# Reading an antibody interface with the toxin YoeB, substitution by substitution

The starting design was an antibody Fv modelled against YoeB from Epilithonimonas, the toxin of a bacterial toxin-antitoxin pair. Every structure and outcome below is a model's prediction, and none was tested in the lab.

Target sequence: MARRRKLNWQFEAQQDRKEIFQYWNKKNKSKEYSKRLNQLFRRKTEALKDFPYNGHTTNLENVRVLVIEKYLIVYEIFEQEVLISRIWDGRRNPEILKLK

Starting design: VH: EVQLLESGGGLVQPGGSLRLSCAASGFTFSQIYMSWVRQAPGKGLEWVSSISAFLGRTYYADSVKGRFTISRDNSKNTLYLQMNSLRAEDTAVYYCARTTRGGDKTAEGLEVWGQGTTVTVSS VL: QAVLTQPASLSASPGASASLTCTLRSGFNVGNYFIYWYQQKPGSPPQYLLRYNSDSDKQQGSGVPSRFSGSKDASANAGILLISGLQSEDEADYYCMIFHSSRHVFGGGTKLTVL

Co-folded model of the target and the binder:
Amino acid sequence: MARRRKLNWQFEAQQDRKEIFQYWNKKNKSKEYSKRLNQLFRRKTEALKDFPYNGHTTNLENVRVLVIEKYLIVYEIFEQEVLISRIWDGRRNPEILKLK
Amino acid sequence: EVQLLESGGGLVQPGGSLRLSCAASGFTFSQIYMSWVRQAPGKGLEWVSSISAFLGRTYYADSVKGRFTISRDNSKNTLYLQMNSLRAEDTAVYYCARTTRGGDKTAEGLEVWGQGTTVTVSS
Amino acid sequence: QAVLTQPASLSASPGASASLTCTLRSGFNVGNYFIYWYQQKPGSPPQYLLRYNSDSDKQQGSGVPSRFSGSKDASANAGILLISGLQSEDEADYYCMIFHSSRHVFGGGTKLTVL
Repeated sequence: MARRRKLNWQFEAQQDRKEIFQYWNKKNKSKEYSKRLNQLFRRKTEALKDFPYNGHTTNLENVRVLVIEKYLIVYEIFEQEVLISRIWDGRRNPEILKLK
Repeated sequence: EVQLLESGGGLVQPGGSLRLSCAASGFTFSQIYMSWVRQAPGKGLEWVSSISAFLGRTYYADSVKGRFTISRDNSKNTLYLQMNSLRAEDTAVYYCARTTRGGDKTAEGLEVWGQGTTVTVSS
Repeated sequence: QAVLTQPASLSASPGASASLTCTLRSGFNVGNYFIYWYQQKPGSPPQYLLRYNSDSDKQQGSGVPSRFSGSKDASANAGILLISGLQSEDEADYYCMIFHSSRHVFGGGTKLTVL
């Protein structure tokens, strides 16, 4: 029986999310897209509590990437929790993440 | 085959500094959560610090936060613990340990331990 | 209050069984944690024995005899290390550990004496 994990958002991921929402709110002069994007982020990341290995693999065995729209949700899998570690703009060079 | 070898312990006065090293071999060091655990004479095990493989996140016991700095050099397969502002209560054997690794992709137990290096803080 | 509590000492006879407990503080539910167990003999580093979450989700350490086993007592909020068929070489200190919030949390240890 697979164990269900807690989901935790790390400070850096919370900051990433905030910056993404601020960008779209200003660009669109509306909160409509950021609200929909937030709902999508929440729904897709909540699913990781039951299906932590659904994301794309990386060079680190416990680190996976979930692609949502143009964003990369980088998360870490532990015995009792999934940590949402970063949200990366997929248009930017991911070299700083040191993932492959 | 998996080996962890600590070094850098010694006698130091209160307020002094030491840098511990842990040379690792027999596994892919860059992919592993690494930890320091200490044991004061006649006492139990106390977790000191850990460093992740991803993003190099560092974690510290409250008793050492602000004084100790964990780091790693993946090119040298070496884990470090910089210990500053040492106190008598830091006297202990310091062990390097790596997390459990196997078919389970999580990395949370301490499966392999080094022999330890002794730090004595005394005037 | 300590997160993990172990009795300081325990004695048992050769050939008997010893049941070592690791009790989690109120606010922690033993059902949510793997319980890791370590053995330490004088002058030596700790050695990993096993981890236990459930009968279907457990691991024995390499070379650890099957007479060492883990379990949980939910009513006591405790992890249990059972050592059956006690031998004199089982005389050692035993530590439990959980991983919580990116930290390794150890119990205070139990000195097992085999009389």

Binder residues are marked HC (heavy chain) or LC (light chain) and numbered sequentially along each chain, not by an antibody numbering scheme.

The second heavy-chain loop, CDR-H2, lay against the target's strands. There, HC F54 sat on a largely hydrophobic patch, while HC R57 paired with target E12 and E76. Nearby, HC Q31 hydrogen-bonded to the backbone of target N59. CDR-H3 and CDR-L1 gathered around the target loop containing F78, E79 and Q80, and both HC D104 and LC D57 formed salt bridges with target R3.

Each round was built on and compared with the baseline, meaning the best design up to that point.

## Round 1: HC L55Y + HC D104Q + HC K105W

Before these substitutions, HC L55 rested against target R86, HC D104 paired with target R3, and HC K105 lay along target Y53 and E61. The combination was predicted to be severely damaging.

The model could not place the variant reliably. Losing a charge pair while adding bulky rings may have spoiled the fit, but no single substitution could be blamed.

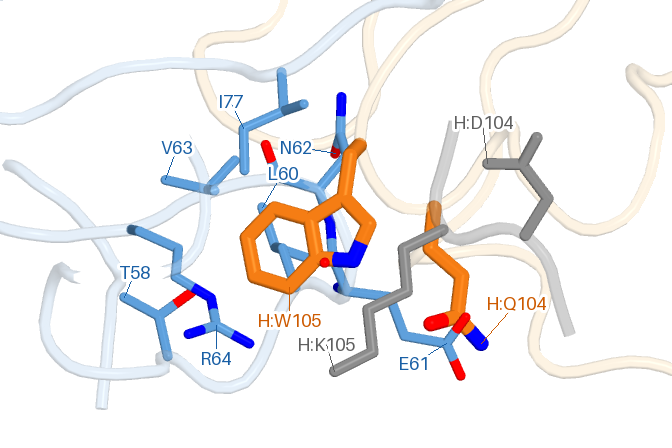
HC K105W and HC D104Q are laid onto the baseline pose near target E61, N62 and R64, with old side chains gray, new ones orange and target residues blue. These views use one predicted model apiece and draw its polar contacts as dashes; the text follows the consensus of the predictions, so the two can differ.

## Round 2: HC Y33F + HC F54Y + LC Y36S

HC Y33 touched target F78, HC F54 covered target L60, V63, V74, E76, S85 and L99, and LC Y36 hydrogen-bonded to target E79. With all three replaced, the design scored below the baseline.

No dependable pose emerged. Serine was probably too short to reach target E79, and a hydroxyl at HC 54 may have suited the greasy patch poorly.

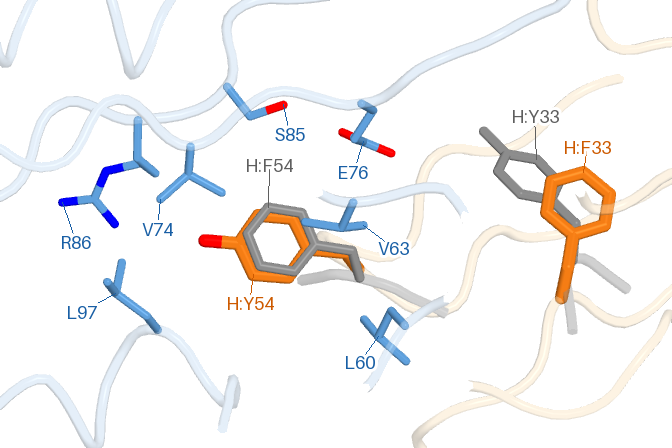
HC F54Y and HC Y33F are shown with target residues including L60, V63, V74 and E76.

## Round 3: HC R57H + LC N32H

Besides its salt bridges with target E12 and E76, HC R57 leaned on target Q10. The backbone of LC N32 hydrogen-bonded to target Q80. Histidine at both positions was predicted to diminish binding.

The new contacts were uncertain. Shorter than arginine and mostly neutral, histidine would be a poor partner for those glutamates, though the LC substitution may also have contributed.

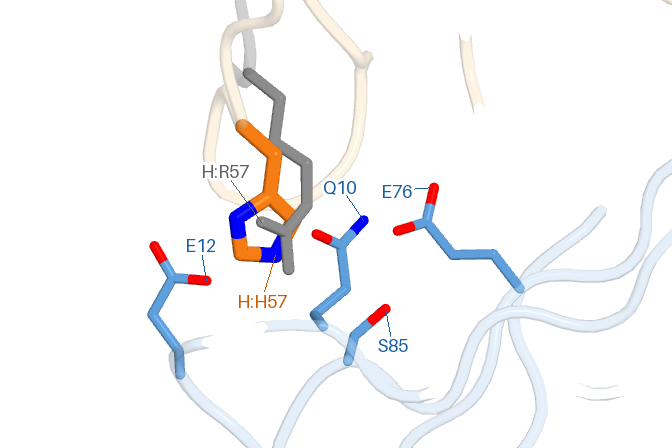
HC R57H is shown beside target Q10, E12, E76 and S85.

## Round 4: HC G102A

HC G102, in CDR-H3, only grazed target E61. Alanine here made the design less likely to bind, by the model.

The pose was unresolved, and so faint a contact did not explain the loss. The loop may have needed a backbone shape that glycine adopts more easily.

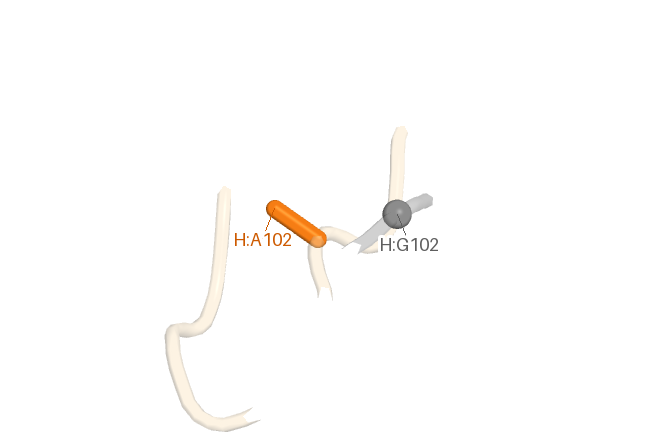
HC G102A is shown with no target residue close enough to be drawn.

## Round 5: HC A53T

HC A53, in CDR-H2, made glancing contact with target L60. The threonine variant scored below the baseline.

With no trustworthy pose, one could only infer that a larger, branched side chain might have crowded the neighboring HC F54.

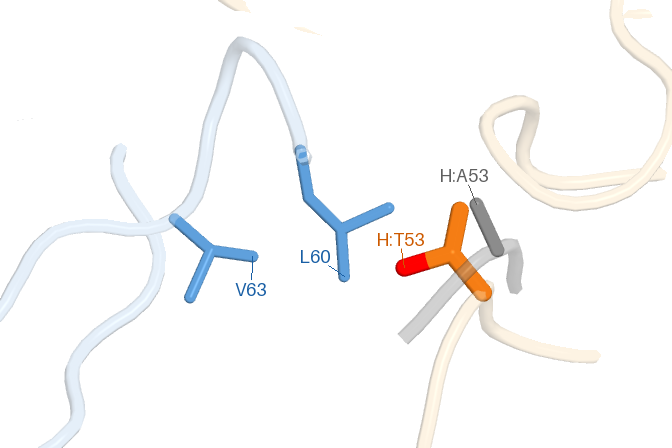
HC A53T is shown near target L60 and V63.

## Round 6: HC G102D + LC F34L

HC G102 sat at the fringe of target E61, while the ring of LC F34 lay against target R3 and E79. This pair of substitutions was predicted to be damaging.

The model settled on no clear arrangement. Aspartate could have restricted the loop or repelled target E61, and leucine lacked the flat face of the ring it replaced.

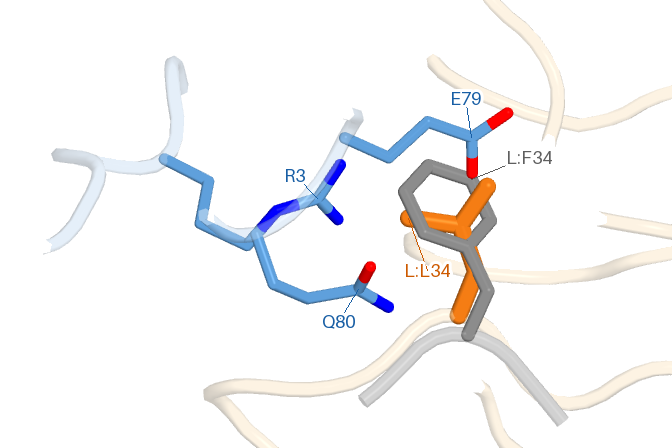
LC F34L is shown with target R3, E79 and Q80.

## Round 7: LC S101K

LC S101, in CDR-L3, had no consistent contact with the target. Lysine in its place was predicted to diminish binding.

The variant could not be positioned with confidence, and the contacts offered no explanation. Adding a positive charge in the vicinity of target E81 was apparently not enough to help.

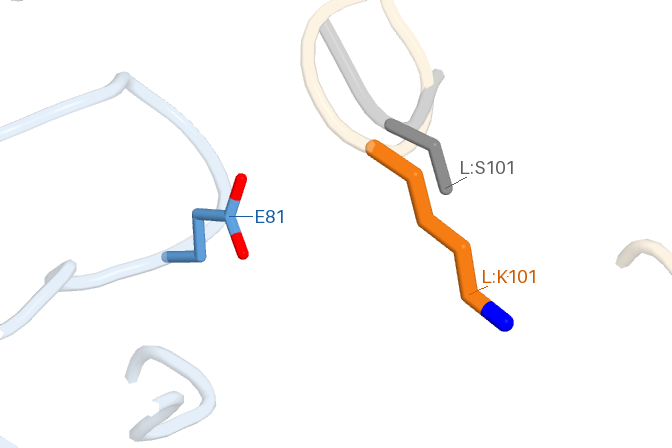
LC S101K is shown near target E81.

## Round 8: HC D104L + LC F34R

Both original residues met target R3, HC D104 through a salt bridge and LC F34 through packing that extended to target E79. By the model, the variant was less likely to bind, so the starting design remained the baseline.

Its pose was uncertain. Removing an acid and adding an arginine may have made the surroundings of target R3 too positive.

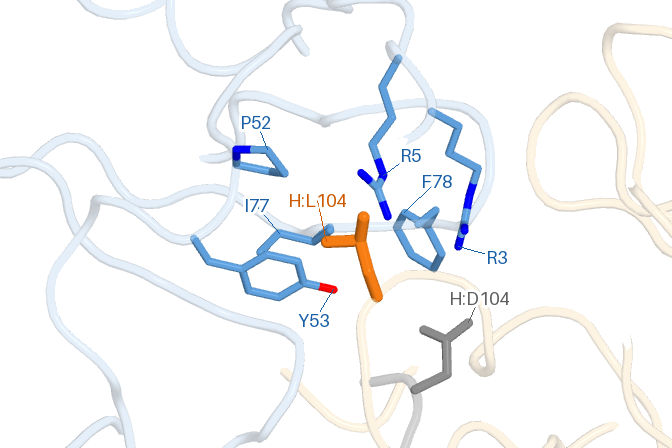
HC D104L is laid onto the baseline pose near target R3, R5, Y53 and I77.

## Round 9: LC S102R

LC S102 only brushed target E81. Arginine here was predicted to boost binding greatly, and the variant became the baseline.

LC R102 formed a salt bridge with target E81 and lay across target F78 and L83. Elsewhere, the HC G102 backbone gained a hydrogen bond to target E61, HC T106 met target Y53, and LC F99 met target E79. Arginine probably suited this spot because its long stem could cover hydrophobic surface while its charged tip reached the acid.

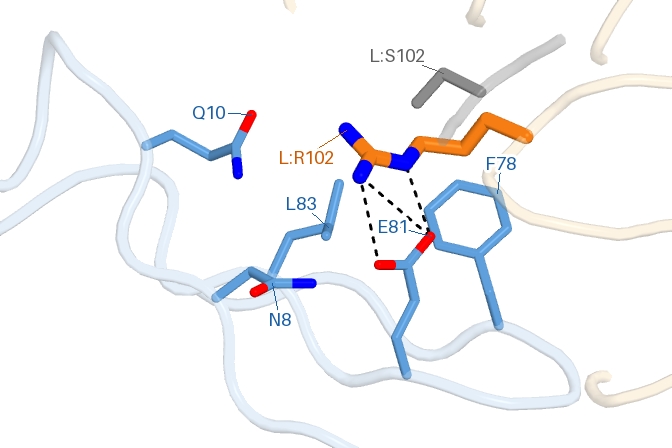
LC S102R is shown with target N8, Q10, F78, E81 and L83.

## Round 10: HC E108S + LC F34Y

HC E108 rested on target F78 and E79, with its backbone hydrogen-bonded to the latter. LC F34 also touched target E79. The variant scored above the baseline, and both substitutions were carried forward.

HC S108 kept the backbone hydrogen bond but lost the packing, while LC Y34 sat much as phenylalanine had. The gain may have come from removing a negative charge near target E79, although neither substitution was tested alone.

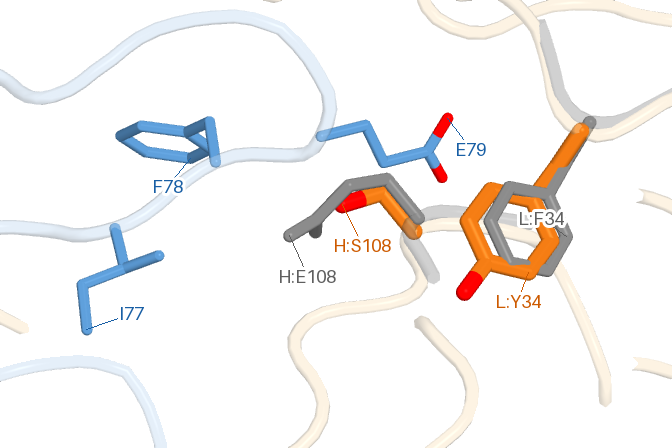
HC E108S and LC F34Y are shown beside target I77, F78 and E79.

## Round 11: LC R102N

LC R102 spanned target F78 and L83 and paired with target E81. With asparagine instead, the design scored far below the baseline.

LC N102 still hydrogen-bonded to target E81, but the salt bridge and packing were gone. A short, neutral polar group seemed unable to replace arginine's reach and charge.

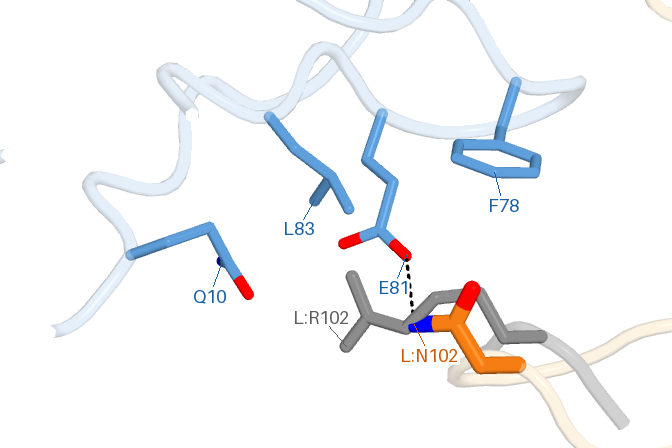
LC R102N is shown with target Q10, F78, E81 and L83.

## Round 12: HC F54Y + LC Y33F + LC Y36F

HC F54 occupied the hydrophobic patch, LC Y33 leaned on target Q80, and LC Y36 held target E79 by packing and a hydrogen bond. Together, the substitutions were predicted to be highly damaging.

HC Y54 kept its neighbors and added a hydrogen bond to the backbone of target L97, and LC F33 stayed on target Q80. LC F36, however, scarcely reached target E79, which also lost its contacts with HC S108 and LC F99. The missing LC Y36 hydroxyl was therefore a plausible cause. Yet round 2 also combined HC F54Y with the loss of LC Y36, so their effects could not be separated.

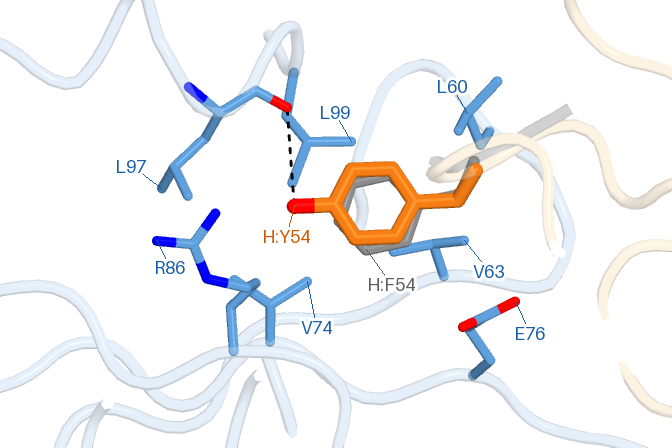
HC F54Y is shown among target L60, V63, V74, E76, L97 and L99.

## Round 13: LC R102E

This substitution reversed the charge of LC R102, which paired with target E81 and covered target F78 and L83. The model judged the result far less likely to bind.

LC E102 put an acid beside target E81 and gave up the packing. Other contacts shifted too, and the hydrogen bonds from HC S108 to target E79 and from LC N32 to target R3 disappeared. Alongside serine and asparagine, glutamate suggested that this position needed both length and positive charge.

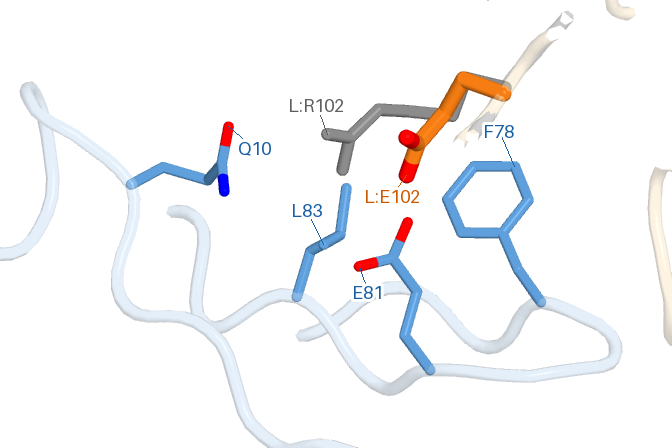
LC R102E is shown near target Q10, F78, E81 and L83.

## Round 14: HC K105Q + HC E111Y

In this baseline, HC K105 only skimmed target Y53 and E61, and HC E111 made no lasting target contact. Replacing them was predicted to diminish binding.

HC Q105 hydrogen-bonded to target R64, while HC Y111 found no steady partner. HC T100 gained a hydrogen bond to target E61, and HC S108 traded its backbone bond to target E79 for side-chain contact. Meanwhile, HC T106 left target I77 and LC F99 left target E79. The new polar contacts apparently did not repay the rearrangement.

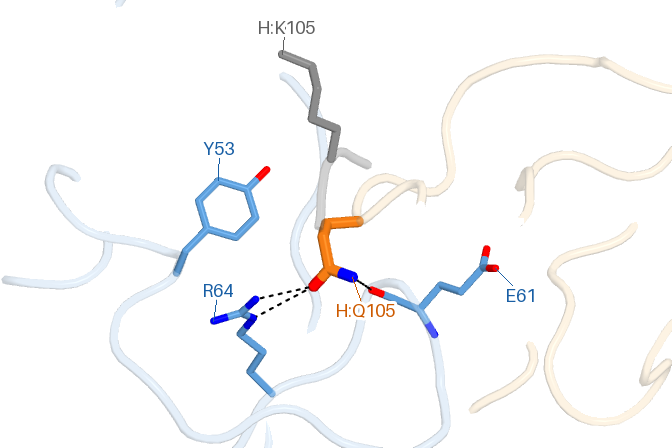
HC K105Q is shown with target Y53, E61 and R64.

## Round 15: HC R101N + HC D104V + LC Y34F

HC R101 formed a salt bridge with target E61, and LC Y34 rested on target E79. HC D104, no longer paired with target R3, lightly touched target Y53. The substitutions were predicted to be tolerated, scoring about level with the baseline, which was kept.

HC N101 only grazed target E61 and N62, HC V104 had no stable contact, and LC F34 remained on target E79. HC F54 picked up target W88, while LC N32 lost its hydrogen bond to target R3. Either the HC R101 salt bridge contributed little, or other changes offset its loss.

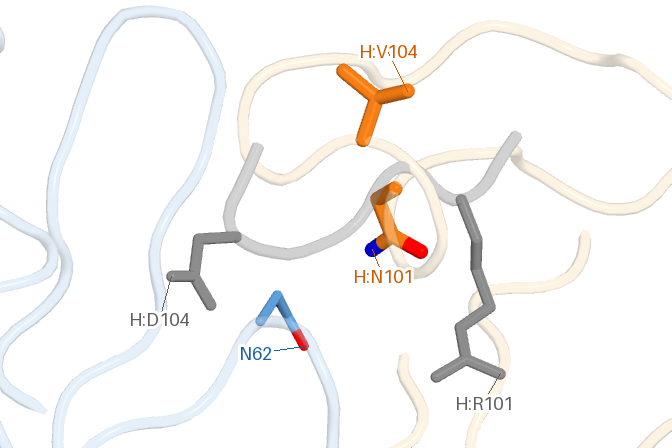
HC R101N and HC D104V are shown near target N62, with the old binder laid onto the new pose.

## Round 16: HC D104A + HC S108F + LC Y34F

HC D104 was in marginal contact with target Y53, the HC S108 backbone hydrogen-bonded to target E79, and LC Y34 lay against that same glutamate. This combination was predicted to be advantageous and became the baseline.

HC F108 preserved the backbone bond and set its ring against target N62 and F78. HC A104 had no persistent contact, and LC F34 only brushed target E79. HC F54 exchanged target L99 for W88, while HC T106 lost target I77 and LC N32 lost its hydrogen bond to target R3. Since round 15 also removed HC D104 and restored LC F34 without a gain, the new ring was the likeliest contributor, though it was not isolated.

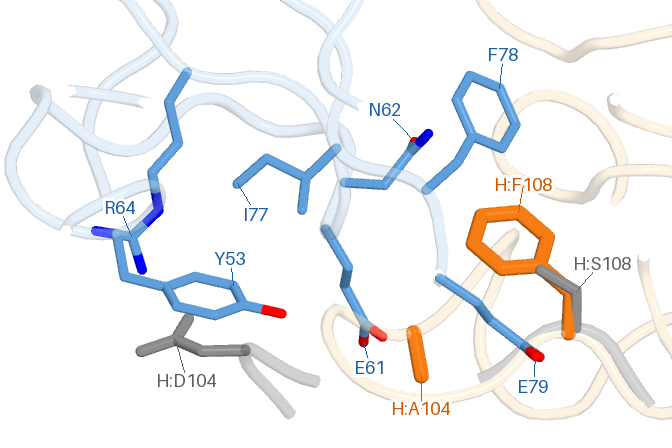
HC S108F and HC D104A are shown with target residues including Y53, N62, F78 and E79.

## The final design

The round 16 variant was the best overall and scored far above the start, with a confidently modelled interface. Its net substitutions were HC D104A + HC E108F + LC S102R, as LC 34 had returned to phenylalanine.

Final design: VH: EVQLLESGGGLVQPGGSLRLSCAASGFTFSQIYMSWVRQAPGKGLEWVSSISAFLGRTYYADSVKGRFTISRDNSKNTLYLQMNSLRAEDTAVYYCARTTRGGAKTAFGLEVWGQGTTVTVSS VL: QAVLTQPASLSASPGASASLTCTLRSGFNVGNYFIYWYQQKPGSPPQYLLRYNSDSDKQQGSGVPSRFSGSKDASANAGILLISGLQSEDEADYYCMIFHSRRHVFGGGTKLTVL

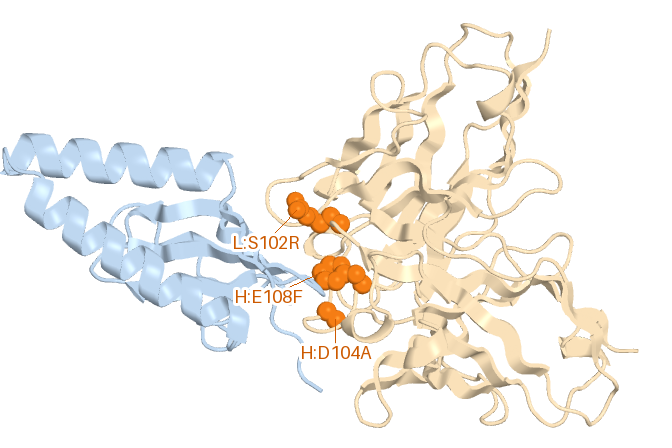
The whole final complex is shown with the target pale blue, the binder pale orange and side chains that differ from the start as orange spheres.

## What YoeB wanted from a binder

The predictions favored a close hold on the target loop from F78 to E81. The clearest preference was for arginine at LC 102, pairing with target E81 and covering target F78 and L83. Serine, asparagine and glutamate all scored far below it. Combined substitutions gave less direct support for phenylalanine at HC 108, against target F78, and tyrosine at LC 36, hydrogen-bonded to target E79. HC Y33, LC Y33 and LC F99 completed the aromatic surround.

Across the target's strands, the favored designs kept a hydrophobic ring at HC 54, leucine at HC 55 against target R86, and a long, positive side chain at HC 57 for target E12 and E76. There appeared to be more freedom at HC 101 and HC 104 once LC R102 was present, and LC 34 accommodated phenylalanine or tyrosine.

The predictions argued against enlarging HC A53 or HC G102, placing lysine at LC 101, or facing target E81 with an acid. Extra hydrogen bonds were no guarantee of a gain, particularly when the hold on target E79 was disturbed.